The surface covered by this nanobody was mostly helical, with lysines set among small and aromatic hydrophobic residues, and it extended over a loop onto neighbouring strands. It belonged to a stress responsive A/B barrel domain-containing protein from Verticillium. All structures and binding effects described here were computed, and none was measured.

Target sequence: MTINRITLFKIAKDEDRATLLGFYKTMQQTALKDGKPYILGVKAGVAAPNPRDQGYTVAVQSTFASTEDMAFYDNECAGHAKLKAFVKTVHEGAMMVYFENALE

Starting nanobody: QVQLQESGGGLVQAGGSLRLSCAASGSTYILLFMGWYRQAPGKEREFVAGILRDGSTMYADSVKGRFTISRDNDTVYLQMNSLKPEDTAVYYCAALVDDDDWWSPGKVYWGQGTQVTVSS

Predicted structure:
């Protein structure tokens, strides 16, 4: 059962949001585990402003084959480490949840 | 408490090269990341290049293949080749303190900036 991951960031400047999206644009193809791509999907965009957005300005949806692959993404993936270092210099808050689809 | 001093900026003709350096000093610190941002007049500051503690490098698309970042302890260098007028900006060194929590906002120190001007 695939793992669905939602990540949200509060990033105030347009250029910083564009740079973060640039990291995500190539993440699926350049993030490697044992020399092979392992991320099943990555979608990201600038959040459309709305009253319930709570200040989040970038949203990311990613999918993994297992919690083990997601743990590799967080703890060992060189591509993700670069993204994390950049985003930590510009974000004002972040959140992440992950889940298996409970609706079939 | 961390101080960053940039050097190496200046005026250069298009196609030329410059090498920027940034030395970090302070009483105590552990740096996860050091890097370069730039700001042209009337524009927002933008990421250029960065290097992590383990030596991994990252680059903005606009500079890939032309700029090379390197690090020796707490000094970071940016070799800028094939410079274009569009690279004209104030270049700022940035250092990110390692606080073991990437989910929280980072503590980032900034240098005073060094001017790079590329004439056509």

Residues were numbered sequentially along each chain, without an antibody numbering scheme. In the starting model, the binder's framework and first two binding loops (CDR1 and CDR2) lay against the target's helices, while CDR3 reached from the target's K88 to its strands. Every edit was made in the binder, on the best design so far, called the current lead.

The variant with W102M was predicted to underperform the current lead, then the starting design. The CDR3 tryptophan had rested against the target's F9, H80, K84 and V87, with a backbone hydrogen bond to H91. Methionine gave no reliable binding mode, perhaps because it offered less surface than the ring and no polar interaction in return. The edit was dropped.

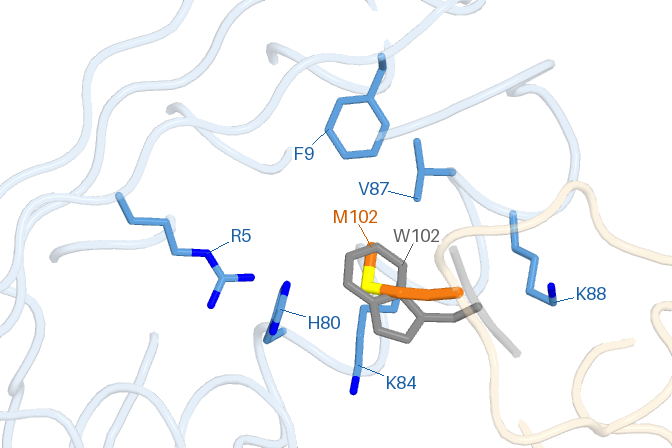
W102M near the target's R5, F9, H80, K84, V87 and K88, with the old side chain in gray, the new one in orange and target residues in blue. The close-ups each come from a single predicted structure, whose polar contacts are dashed; the text follows the consensus of the predictions, so the two can differ.

Together, T57W, L96E, W103V and P105S lowered predicted affinity sharply. In CDR2, T57 had made a backbone hydrogen bond to the target's K82. In CDR3, L96 had touched the target's K88 and T89, W103 its T7, A94 and M96, and P105 its H91 and E92. The variant could not be placed with confidence and was discarded. Lost nonpolar contact was a plausible cause, though no single edit could be blamed.

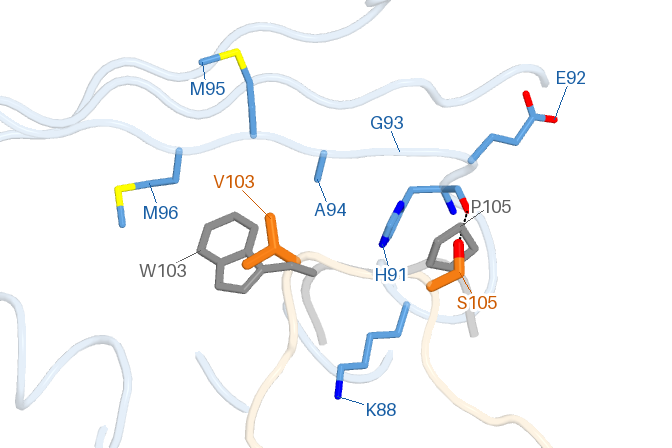
W103V and P105S with the target's K88, H91, E92, G93, A94, M95 and M96.

P105N alone strongly destabilized the modelled complex. The proline's contacts with the target's H91 and E92 gave way to an uncertain pose. Proline restricts the backbone, so it may have held CDR3 in a shape that asparagine, and possibly the earlier serine, could not maintain. P105 stayed.

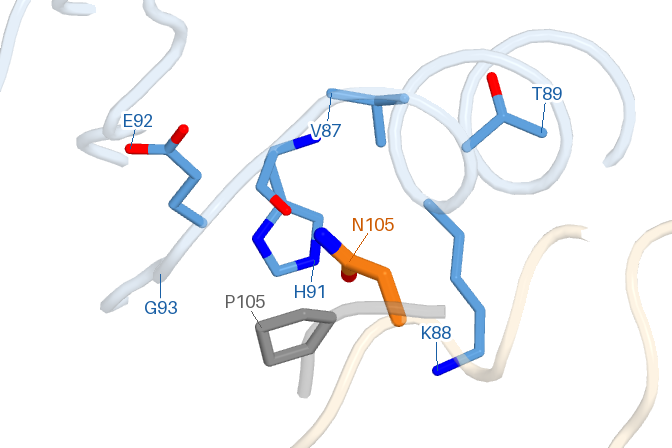
P105N, laid onto the earlier design's pose, with the target's V87, K88, T89, H91, E92 and G93.

Computed against the current lead, T57Y was positive for binding. Threonine and tyrosine at this CDR2 position made the same backbone hydrogen bond to the target's K82, and the ring gained no contact of its own, so the contacts left the improvement unexplained. This variant became the current lead.

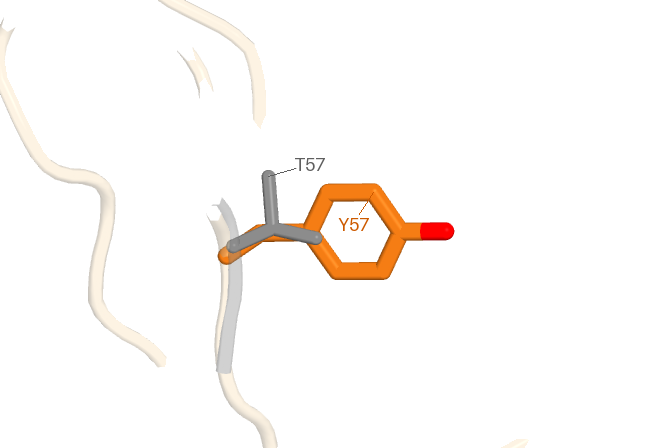
T57Y, with no target residue close enough to be drawn.

D101Y made for a much worse predicted binder. The CDR3 aspartate had formed a backbone hydrogen bond to the target's K88, and with tyrosine no dependable pose emerged. A backbone bond does not require a particular side chain, so the cost may have come from a changed loop shape or from removing negative charge near a lysine-rich surface. D101 was kept.

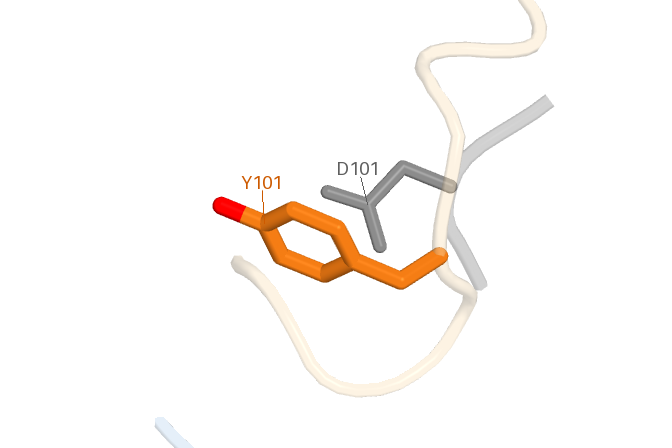
D101Y, with no target residue near enough to appear.

The variant with W102E was predicted to outbind the current lead. In that lead, the tryptophan's only steady partner was the target's K84. Glutamate kept this contact and added a salt bridge to the same lysine, although it also came near the target's negatively charged D74. The charge pair probably outweighed that repulsion, and it was something the neutral methionine tried earlier could not supply. E102 was carried forward.

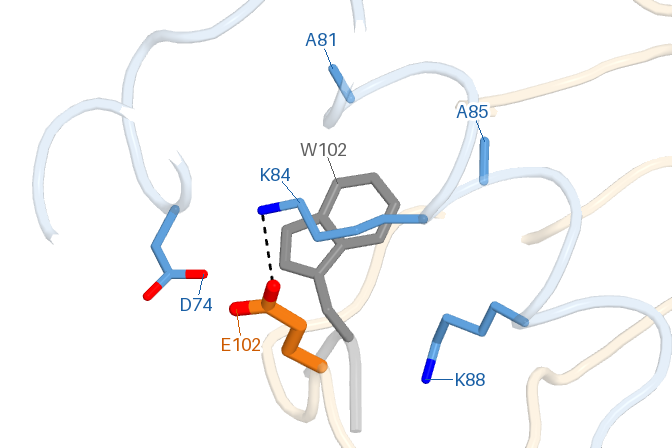
W102E with the target's D74, A81, K84, A85 and K88.

Combining F33W, L52F, S56A and L96V cut predicted affinity steeply. F33 in CDR1 had lain on the target's A85 and T89. In CDR2, L52 had met the target's A81 and S56 its K82, while L96 in CDR3 had covered the target's A85, K88 and T89. The model no longer settled on a binding mode. Larger rings may have crowded the helix, or valine may have fallen short of it, but the effects could not be separated. None of the edits was retained.

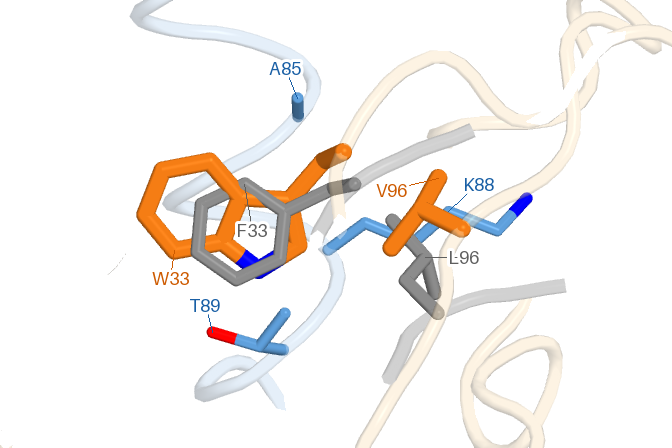
L96V and F33W with the target's A85, K88 and T89.

The set L52I, S56Y, L96R and V108H greatly destabilized the predicted complex. The original residues had touched the target's helix from A81 to T89, with the binder's V108 in CDR3 resting on T89. The variant's placement was unreliable. Arginine would have brought positive charge close to the target's K88, one possible penalty among several simultaneous changes. The current lead stood.

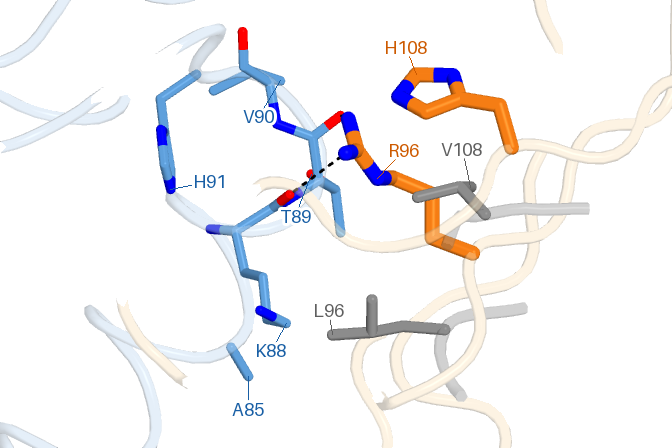
L96R and V108H with the target's A85, K88, T89, V90 and H91.

In the computed comparison with the current lead, Y29S was essentially flat for binding. Neither tyrosine nor serine at this CDR1 position touched the target consistently, which probably explained why losing the ring mattered so little. The edit was not adopted.

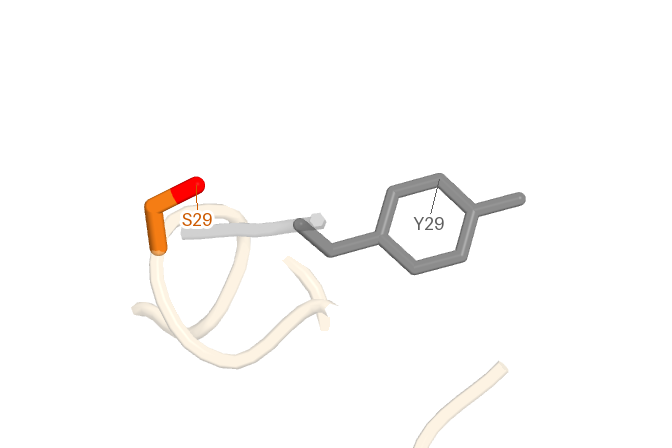
Y29S, with the old binder laid onto the new pose and no target residue close enough to be drawn.

Against the target, S104W made for a far poorer binder in the prediction. The CDR3 serine had formed backbone hydrogen bonds with the target's K88 and H91, and the tryptophan variant had no well-defined pose. Where the main chain approached so closely, there was probably little room for a large ring. S104 remained.

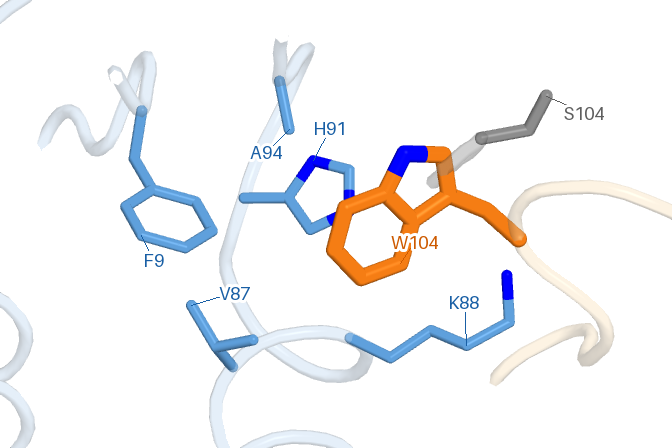
S104W, laid onto the earlier design's pose, with the target's F9, V87, K88, H91 and A94.

The variant with I30S, F33M, Y57T and M58F was predicted to outperform the current lead. Position 30 in CDR1 had no lasting target contact before or after. M33 kept the phenylalanine's contact with the target's A85 but lost that with T89. Position 57 returned to threonine and now only grazed the target's K82, where tyrosine had made a backbone hydrogen bond. F58 in CDR2 lay against the target's F23 and K82, as methionine had.

An aromatic ring may have fitted better between the target's phenylalanine and the aliphatic part of its lysine, but no variant isolated that edit, so the gain belonged to the group. The whole set passed into the new current lead, undoing T57Y.

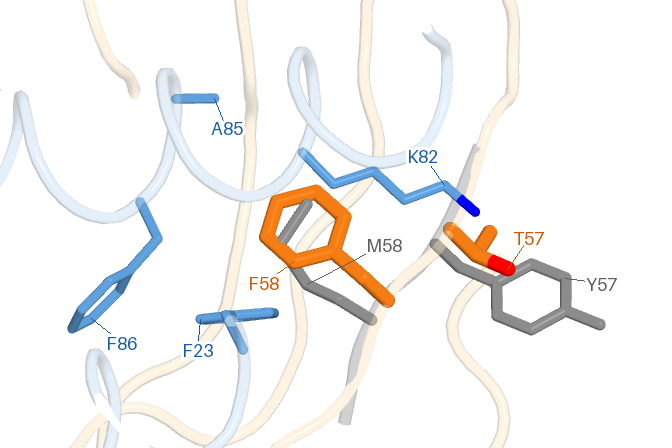
M58F and Y57T with the target's F23, K82, A85 and F86.

Y29S, tried on this new background, left predicted affinity about unchanged. Once again, neither side chain held a contact with the target, consistent with a position outside the interface. Y29 stayed in the current lead.

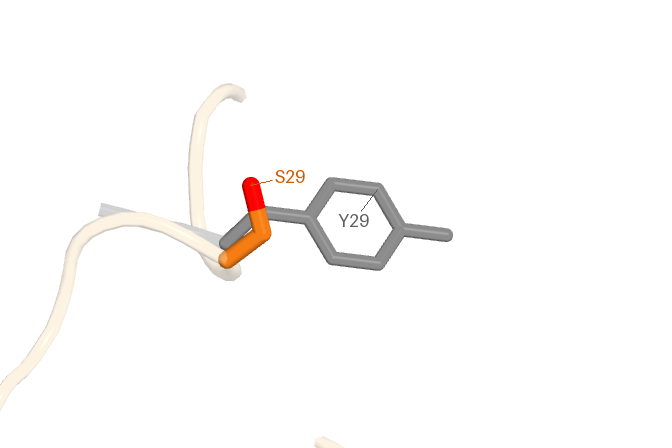
Y29S, with no target residue within drawing range.

G106A severely destabilized the modelled complex. The CDR3 glycine had been hydrogen bonded to the target's K88, backbone to backbone, and the alanine variant could not be positioned reliably. Even a methyl group may have obstructed that close approach, or the loop may have needed backbone angles that only glycine adopts easily. The glycine was kept.

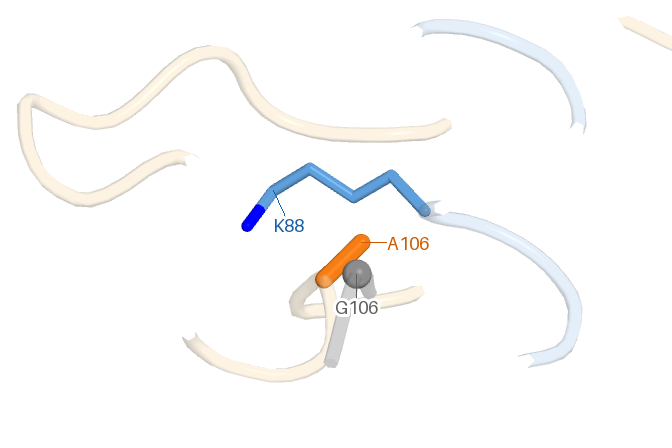
G106A with the target's K88.

Computed against the current lead, F58Y was strongly negative for binding. Tyrosine still met the target's F23 and K82, just as phenylalanine had, so the contacts did not account for the drop. One possibility was that the added hydroxyl sat in a largely nonpolar spot without a hydrogen-bond partner, a cost that neither methionine nor phenylalanine would pay. The edit was rejected.

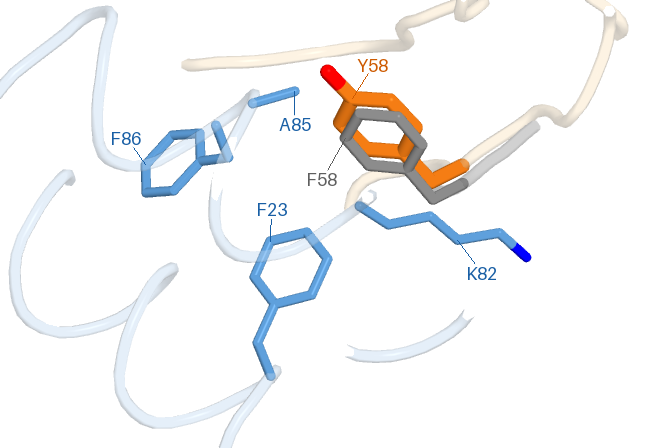
F58Y with the target's F23, K82, A85 and F86.

L52Y, L96T, D101L and S104K together made for a much weaker predicted binder. L52 had covered the target's A81 and K82, and L96 its A85, K88 and T89. D101 and S104 had both made backbone hydrogen bonds to the target's K88, and S104 also to its H91. No trustworthy pose was found. Removing an acid and adding a lysine near the target's K88 may have hurt, as may the bulk at position 104, but the causes were confounded. The current lead was unchanged.

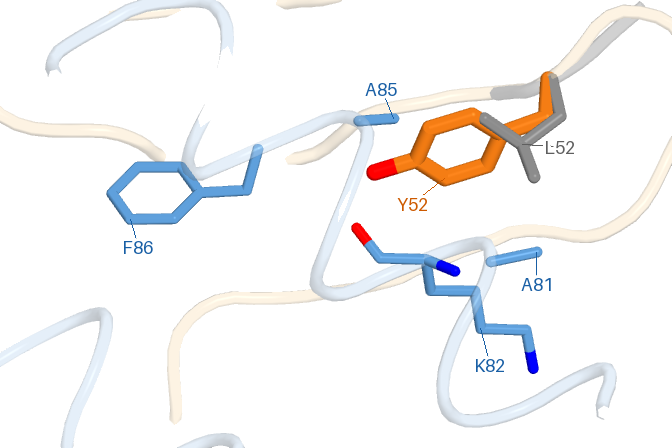
L52Y, laid onto the earlier design's pose, with the target's A81, K82, A85 and F86.

The variant with F58P was predicted to fall far below the current lead. Phenylalanine had reached the target's F23 and K82, whereas proline left the binding mode unresolved. Proline was probably too short to fill that space and may also have distorted the binder's backbone. F58 was retained.

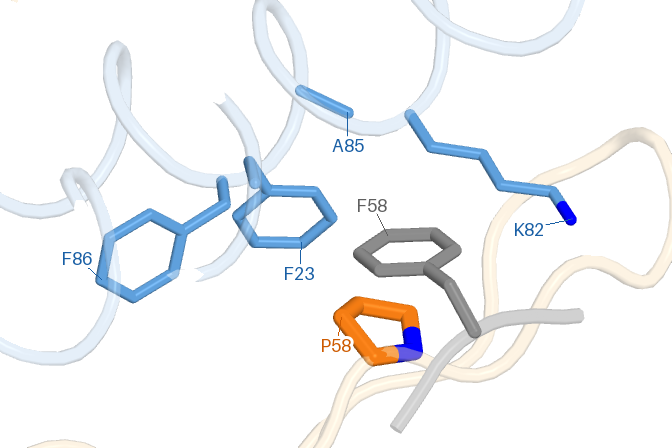
F58P with the target's F23, K82, A85 and F86.

The best design overall carried I30S, F33M, M58F and W102E. It was predicted to bind far better than the starting nanobody, with a confidently modelled interface.

Final nanobody: QVQLQESGGGLVQAGGSLRLSCAASGSTYSLLMMGWYRQAPGKEREFVAGILRDGSTFYADSVKGRFTISRDNDTVYLQMNSLKPEDTAVYYCAALVDDDDEWSPGKVYWGQGTQVTVSS

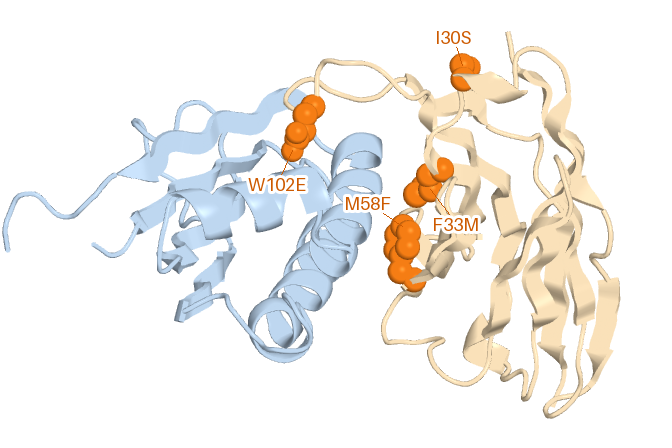
The whole final complex, with the target in pale blue, the binder in pale orange and the side chains that differ from the start as orange spheres.

For this target, the predictions favored a binder that covered the helix from A81 to T89 with nonpolar side chains and met its lysines with acids. The binder's M33, L52, L96 and V108 supplied that cover, and E102 and D99 paired with the target's K84 and K88, respectively. Binder position 58 suited a sizeable nonpolar residue against the target's F23 and K82, with phenylalanine in the best design. In the framework, F47 lay on the target's T19 and F86 and Y37 hydrogen bonded to its T89, though neither was varied.

The predictions also favored preserving the CDR3 segment that followed the target from K88 onto its strands: aspartate at 101, small serine at 104, proline at 105 and glycine at 106. The binder's W103 covered the target's T7, A94 and M96, but was never tested alone. The changes to avoid were added bulk at 101, 104 or 106, loss of the proline at 105, methionine in place of tryptophan at 102, and tyrosine or proline at 58. Every variant that replaced L96 was also predicted to bind far worse, although always alongside other edits.